# Minibinder variants against a DUF559 domain-containing protein

The target is a DUF559 domain-containing protein from Candidatus Wolfebacteria.

Target sequence: MFEVKVFFAEIKEKIQRRNELLPWQRLKLGKERESMVESALQKLKDECLIKDFLPTKNLSWADVIKGVDFFIVYVSKKYRKYRICRLNVTGRGWVELKKRQHPENQIIFVDLGETQESIKNKILRAIAAQENWKH

Starting binder sequence: MPRRFRRFLRRNFSRRERRRVRRFFRDFLDDLLRIFRYLRGSEEGRQLLTQYAKRFLRLVFRRSKSVSASEREEVLDELLSELERLFR

Modelled complex:
Amino acid sequence: MFEVKVFFAEIKEKIQRRNELLPWQRLKLGKERESMVESALQKLKDECLIKDFLPTKNLSWADVIKGVDFFIVYVSKKYRKYRICRLNVTGRGWVELKKRQHPENQIIFVDLGETQESIKNKILRAIAAQENWKH
Amino acid sequence: MPRRFRRFLRRNFSRRERRRVRRFFRDFLDDLLRIFRYLRGSEEGRQLLTQYAKRFLRLVFRRSKSVSASEREEVLDELLSELERLFR
Repeated sequence: MFEVKVFFAEIKEKIQRRNELLPWQRLKLGKERESMVESALQKLKDECLIKDFLPTKNLSWADVIKGVDFFIVYVSKKYRKYRICRLNVTGRGWVELKKRQHPENQIIFVDLGETQESIKNKILRAIAAQENWKH
Repeated sequence: MPRRFRRFLRRNFSRRERRRVRRFFRDFLDDLLRIFRYLRGSEEGRQLLTQYAKRFLRLVFRRSKSVSASEREEVLDELLSELERLFR
């Protein structure tokens, strides 16, 4: 067991207590999740499983691109063209609310202890869900 | 940058504010075109560009003290025409 996992378990226990985290601490955890997802996206791009991606974390974009943390360009084999997946990364307990607010976006939960491989698989499943059944 | 949009900014914003809006517009346009160029000629790409261009202009117009509906529409139409030309 890595000391890093114990450290993150302690943070999760504090999150379970209502309003124990300051707003800037919650923002920091969100930015950490986004960094983990960006690394997984870069790996998917390097492996040619997606064509490209764009993080939206630039502040000038925030009010224009609400509910999207990443744009992902992928090849749709069904439609034989490039398509865009609008991905939102969230913490535990927010997925259903985010889906209601932004039904056309793909929402994934990322645990702070999650492996890169697990995150890659979540991204690929989000693309598959958009590609074949939601249209 | 489109002429009517540039003129609108001169009339309604300080020099410092105009610099911020121009930088934001350039960064927004560059990033948008980098990703959405993959969607050239597609209805999906056009709809998304239109959606985000409208949102961008809403933020800019909200910061203005006064903007007529007519002027908002003219600036919007000009921007959308410019994006369609660049996206072609």

All structures and changes in binding reported here are computed predictions, not measurements.

## L39A + R55G

Would the L39A + R55G variant bind the target more weakly than the starting design, or more strongly?

Prediction: More weakly, most likely, so the starting design stays.

The binder's L39, in the loop after helix 2, lies against target strand residues Y82, R83 and I84, whereas alanine only grazes I84. In helix 3, R55 packs against the target's V64 and hydrogen-bonds to its backbone, while glycine keeps hardly any contact. Either loss could be responsible, and glycine may also loosen the helix.

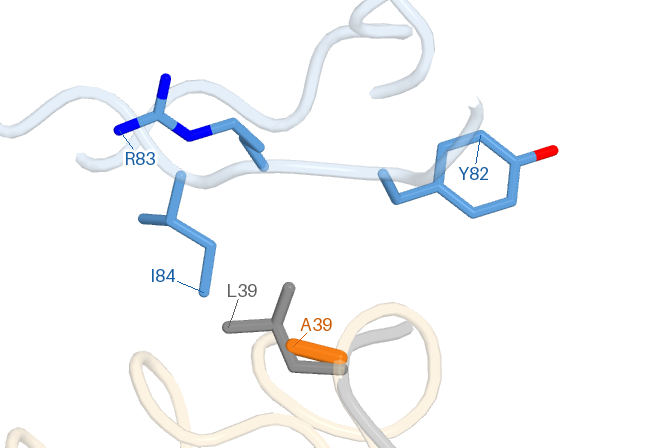
L39A beside target Y82, R83 and I84, with the old side chain gray, the new one orange and target residues blue. The close-ups each come from a single predicted structure, whose polar contacts are dashed; the text counts only contacts that most of the models share.

## D31L + Y38L

Should D31L + Y38L be avoided?

Prediction: Yes, binding drops sharply.

Both replacements are in helix 2. D31 hydrogen-bonds to the target's W61, while Y38 covers target K51, D52, V73 and Y82 and hydrogen-bonds to D52. The variant has no reliable placement on the target, but leucine can supply neither hydrogen bond and lacks tyrosine's broad ring, which may explain the drop.

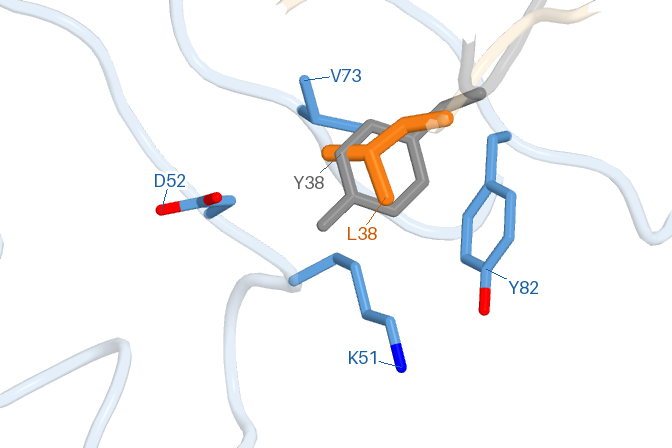
Y38L with target K51, D52, V73 and Y82.

## L39A + R55A

Does L39A + R55A affect how the binder binds the target?

Prediction: It seems to: binding weakens.

The same two positions are shortened again, and this time the model cannot settle on a bound arrangement. Alanine suits a helix better than glycine, so flexibility at binder position 55 is unlikely to be the whole explanation. Both variants give up the side chains that reach target Y82, R83 and V64.

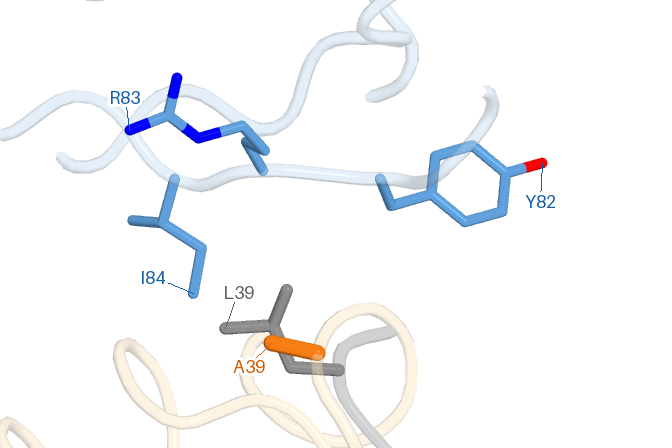
L39A with target Y82, R83 and I84.

## F28Y + Y52F

Would the F28Y + Y52F variant bind more weakly than the best design so far, or more strongly?

Prediction: Much more weakly, most likely.

F28 in helix 2 rests on the target's W61, and Y52 in helix 3 on target V64, I65 and F71. One ring gains a hydroxyl and the other loses one. Burying a hydroxyl without a partner can be costly, but with no dependable model of the complex, the cause remains open.

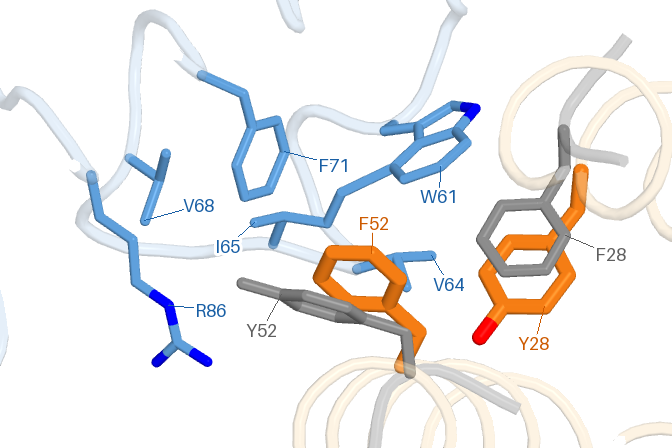
Y52F and F28Y with target W61, V64, I65, V68, F71 and R86.

## I35K + E44I + L59F

Should I35K + E44I + L59F be avoided?

Prediction: Yes, binding falls a long way.

I35 in helix 2 packs against target D52, F53, L54 and V73. In helix 3, E44 forms a salt bridge with target R83, and the binder's L59 touches target D63. How the variant docks is uncertain. Lysine brings charge to a largely hydrophobic patch, isoleucine cannot form the salt bridge, and phenylalanine adds bulk; any of these may contribute.

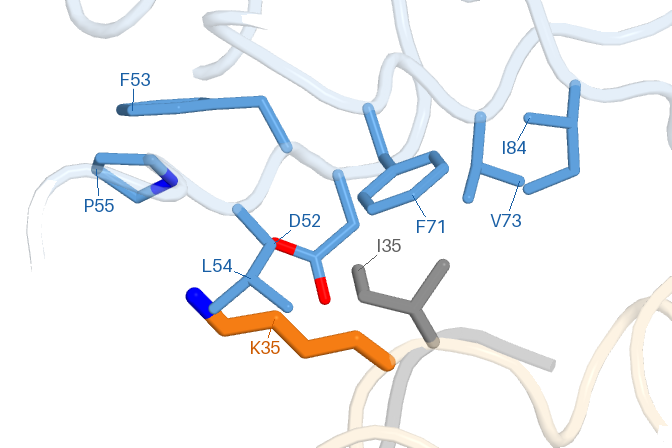
I35K, laid onto the earlier design's pose, with target D52, F53, L54, P55, F71, V73 and I84.

## Y38I + Y52W + F56Y

Does Y38I + Y52W + F56Y change binding to the target?

Prediction: It seems to: binding weakens greatly.

Isoleucine removes the binder's Y38 ring and its hydrogen bond to target D52. In helix 3, tryptophan enlarges Y52 beside target I65 and F71, and tyrosine adds a hydroxyl to F56, which only brushes target V64. No trustworthy complex emerges. Both aliphatic replacements of Y38 accompany large losses, suggesting that tyrosine matters there, though neither is tested alone.

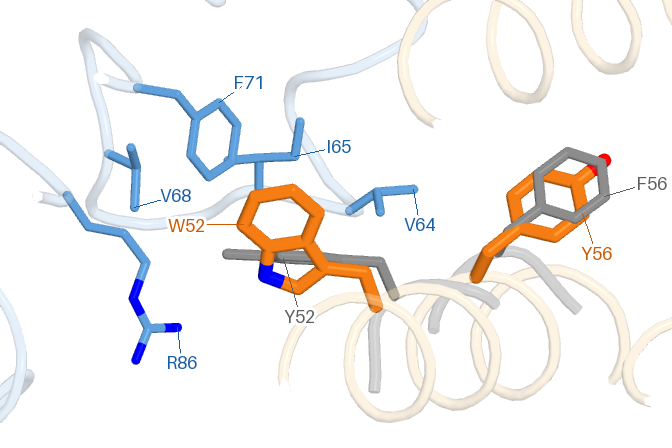
Y52W and F56Y, laid onto the earlier design's pose, with target V64, I65, V68, F71 and R86.

## L32M + E44V

Would the L32M + E44V variant bind more weakly or more strongly?

Prediction: Far more weakly, in all likelihood.

L32 in helix 2 sits against the target's W61, and methionine is similarly hydrophobic but more flexible. Valine at binder position 44 offers target R83 no polar partner and is less favorable in a helix. The variant's position on the target is unresolved, so these explanations are tentative.

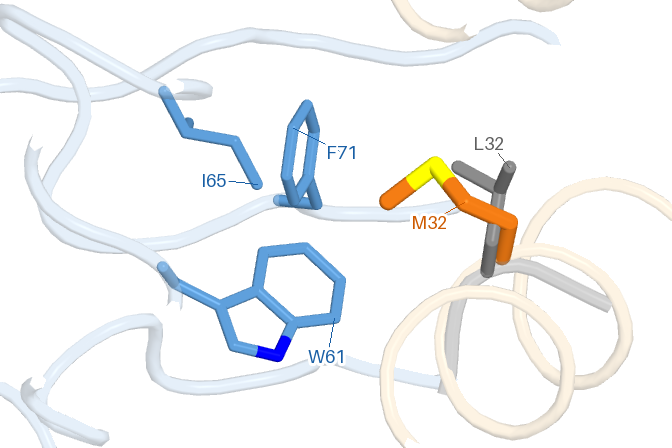
L32M with target W61, I65 and F71.

## D27L + L32A + F56Q

Should D27L + L32A + F56Q be avoided?

Prediction: Yes, this combination loses a great deal of binding.

The binder's D27, in helix 2, and F56 only skim target W61 and V64, respectively. L32 has the firmer contact, with target W61, so trimming it to alanine is a plausible cause. However, the model finds no convincing way to seat this variant, and the replacements cannot be judged separately.

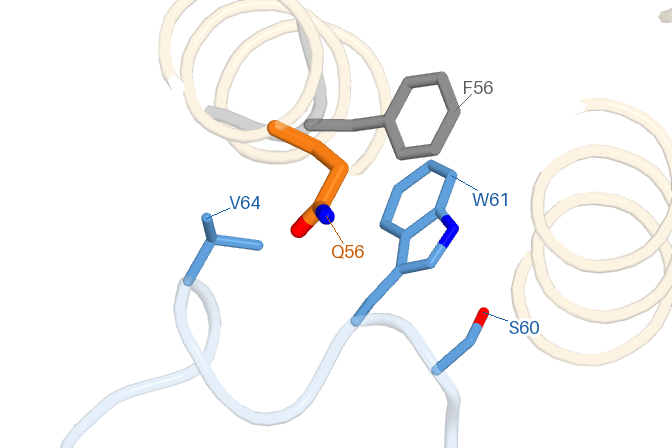
F56Q with target S60, W61 and V64.

## F28L + E44Q + F56W

Does F28L + E44Q + F56W affect binding?

Prediction: It doesn't appear to, and the starting design remains the best design so far.

Leucine at binder position 28 still packs against target W61. Q44 gives up the salt bridge but lies against target R83 and I84 and hydrogen-bonds to the I84 backbone. W56 makes fuller contact with target V64. The exchanges may offset one another, and the salt bridge seems replaceable.

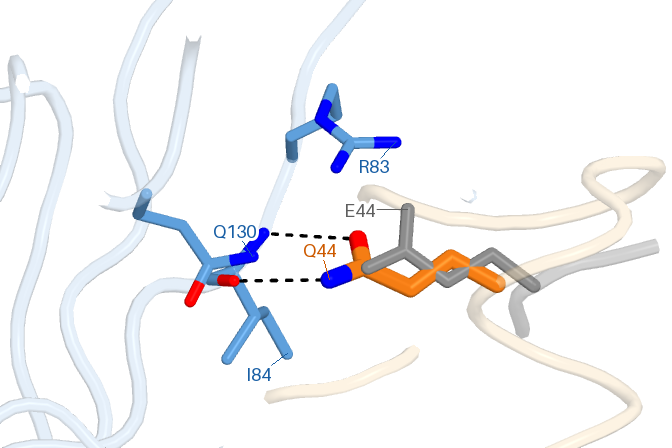
E44Q with target R83, I84 and Q130.

## V21I + D31S + S42N

Would the V21I + D31S + S42N variant bind more weakly than the best design so far, or more strongly?

Prediction: More strongly, most likely, and all three replacements are carried forward.

In the binder's loop, S42 has no lasting target contact, but the longer asparagine hydrogen-bonds to the backbone of target Y82. S31 trades aspartate's hydrogen bond with target W61 for packing against target L59. Position 21 in helix 2 stays clear of the target with either residue. The new backbone bond and the smaller, uncharged residue at 31 are both plausible contributors.

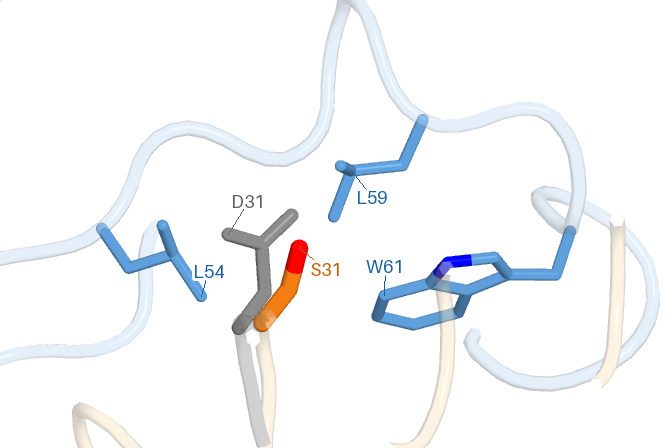
D31S with target L54, L59 and W61.

## D27N + L48V + F56Q

Should D27N + L48V + F56Q be avoided?

Prediction: No, it boosts binding, and this variant becomes the best design so far.

The binder shifts on the target. N27 hydrogen-bonds to the backbone of target N58, where D27 had come to bond with target S60. In helix 3, L48 touches only target R86, while the smaller valine also meets F71 and I84. Q56 exchanges packing on target V64 for light contacts around it.

The binder's F24 gains target L59, and F28 moves there from target W61. This reseating may underlie the gain. F56Q also appears in an earlier large loss, so its context evidently matters.

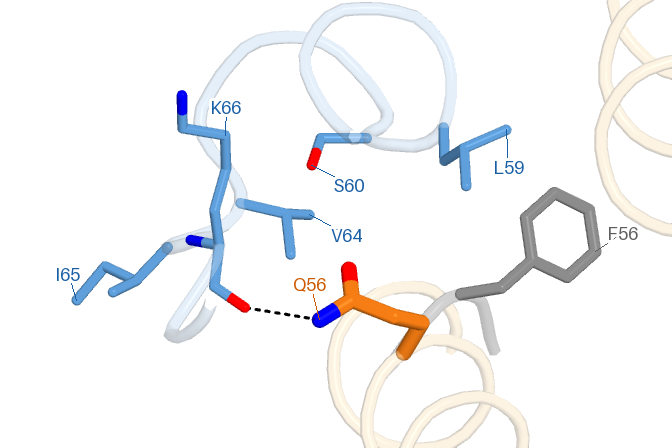
F56Q, with the old binder laid onto the new pose, beside target L59, S60, V64, I65 and K66.

## R4A + E44Q + R63E

Does R4A + E44Q + R63E alter binding?

Prediction: It seems to: binding weakens, and the variant is set aside.

Position 4 in helix 1 has no regular target contact before or after. Q44 leaves target R83 and bonds to the backbone of target H135. Reversing the charge of the binder's R63, in helix 3, swaps a salt bridge with target D63 for one with target K14, and binder F8, N12 and F13 now touch target V4. These new contacts apparently do not repay the lost ones.

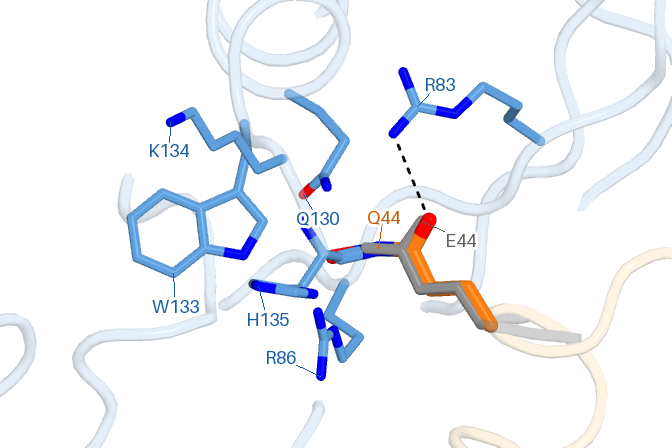
E44Q, with the old binder laid onto the new pose, beside target R83, R86, Q130, W133, K134 and H135.

## L32N + L39I

Would the L32N + L39I variant bind more weakly or more strongly?

Prediction: Much more weakly, most likely.

The binder's L32 now packs against target L59, a hydrophobic contact that polar asparagine does not maintain. Isoleucine at 39 keeps target I84 but loses Y82 and R83, and the binder shifts. Isoleucine is the same size as leucine but branches closer to the backbone, so shape may matter here as well as hydrophobicity.

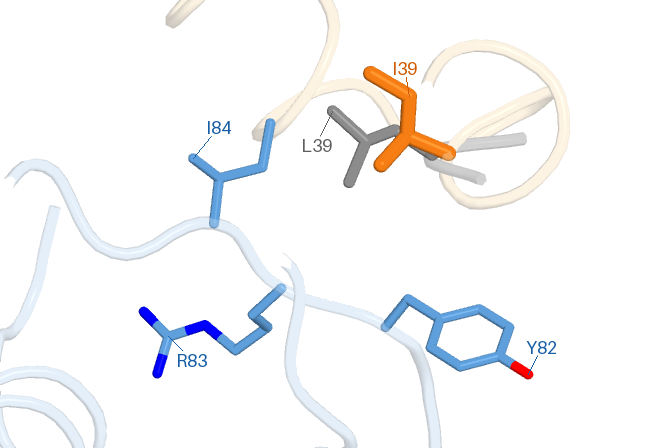
L39I with target Y82, R83 and I84.

## E44Y + V48P + Q56N

Should E44Y + V48P + Q56N be avoided?

Prediction: Yes, binding drops steeply.

Y44 rests on target H135 in place of the salt bridge to target R83. P48 retains target R86 but loses F71 and I84, and the shorter N56 grazes only target L59 and S60. The binder's N42 also loses its bond to target Y82. Proline may distort helix 3 and disturb the neighboring loop, although its effect is not isolated.

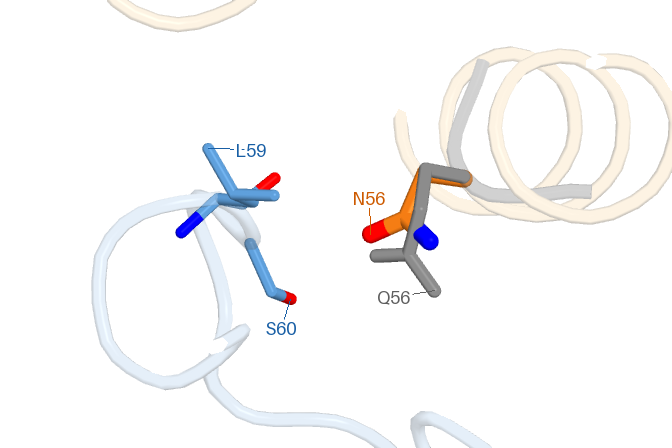
Q56N, with the old binder laid onto the new pose, beside target L59 and S60.

## F24A + F28Y + L32A

Does F24A + F28Y + L32A affect binding?

Prediction: It seems to: binding weakens substantially.

These positions line one face of helix 2. F24 spans target L59, S60 and W61, whereas alanine reaches only W61. Y28 preserves the contact with target L59, but A32 loses it. Farther along, the binder's Y38 no longer hydrogen-bonds to target D52. Thinner hydrophobic cover over the target loop is a likely cause.

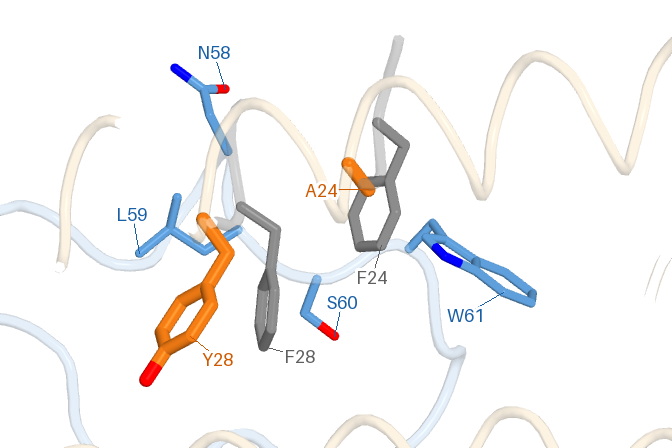
F24A and F28Y with target N58, L59, S60 and W61.

## F28L + E44Q

Would the F28L + E44Q variant bind more weakly than the best design so far, or more strongly?

Prediction: More strongly, most likely, and both replacements are kept.

L28 maintains the packing against target L59, and Q44 replaces the salt bridge to target R83 with a hydrogen bond to the target's I84 backbone. The binder's Y52 gains a bond to the backbone of target L59, and R20 meets target W61. Binder I35 moves from target D52 and V73 to F71, while binder R34 is no longer near the like charge of target K45.

The benefit may come from this wider adjustment. With F56W on the starting design, the same pair makes no clear difference.

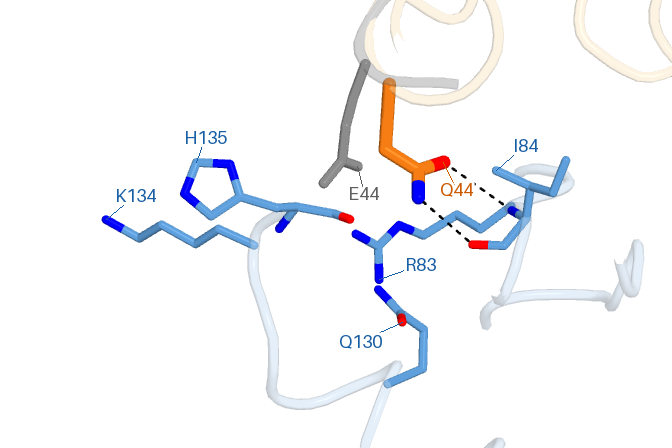
E44Q with target R83, I84, Q130, K134 and H135.

## F24T + N42A

Should F24T + N42A be avoided?

Prediction: Yes, binding drops heavily, and the variant is not kept.

T24 touches target L59 and S60 but not W61. A42 stays against target K81 but cannot make asparagine's hydrogen bond to the target's Y82 backbone. The binder's L39 also loses target R83 and I84. The variant seems to loosen its hold on the target's loop and strands together.

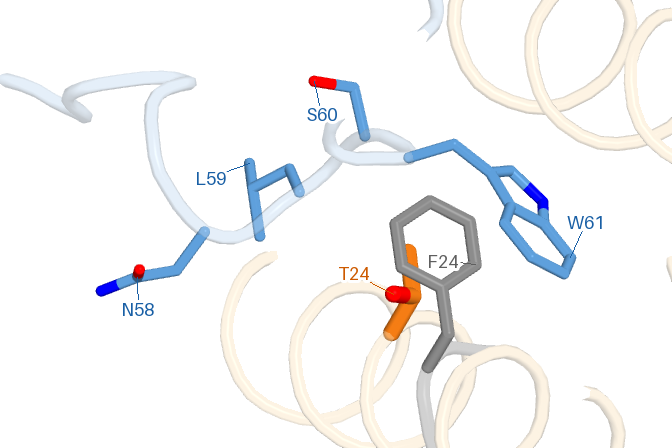
F24T with target N58, L59, S60 and W61.

## The final design

The best design overall carries V21I + D27N + F28L + D31S + S42N + E44Q + L48V + F56Q. It is predicted to bind far better than the starting design, with a confidently modelled interface.

Final binder sequence: MPRRFRRFLRRNFSRRERRRIRRFFRNLLDSLLRIFRYLRGNEQGRQVLTQYAKRQLRLVFRRSKSVSASEREEVLDELLSELERLFR

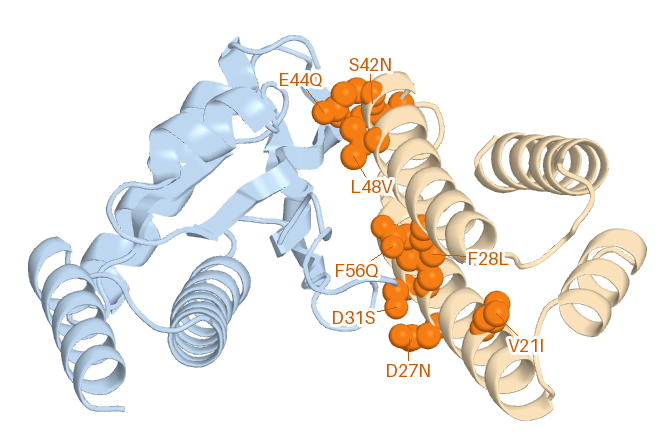
The final complex, with the target pale blue, the binder pale orange and side chains that differ from the start as orange spheres.

## What this target wants from a binder

The predictions favor hydrophobic cover over two areas. At the target loop bearing L59 and W61, they favor a large ring at binder position 24, leucine at 28 and small serine at 31, with the binder's I21, L59 and V60 around target W61. On the target strands bearing L54, F71, Y82 and I84, they favor binder I35, L39, V48 and L49. Binder Y38 and Y52 each combine broad packing with hydrogen bonding.

They also favor neutral amides that reach the target's backbone: binder N27 to N58, N42 to Y82, Q44 to I84 and Q56 to W61.

The predictions disfavor shrinking binder F24, replacing L32, L39 or the two tyrosines, and introducing charge at 35, proline at 48 or a bulky hydrophobic residue at 44. Because every variant combines replacements, these preferences are inferred from combinations and contacts, and none is established alone.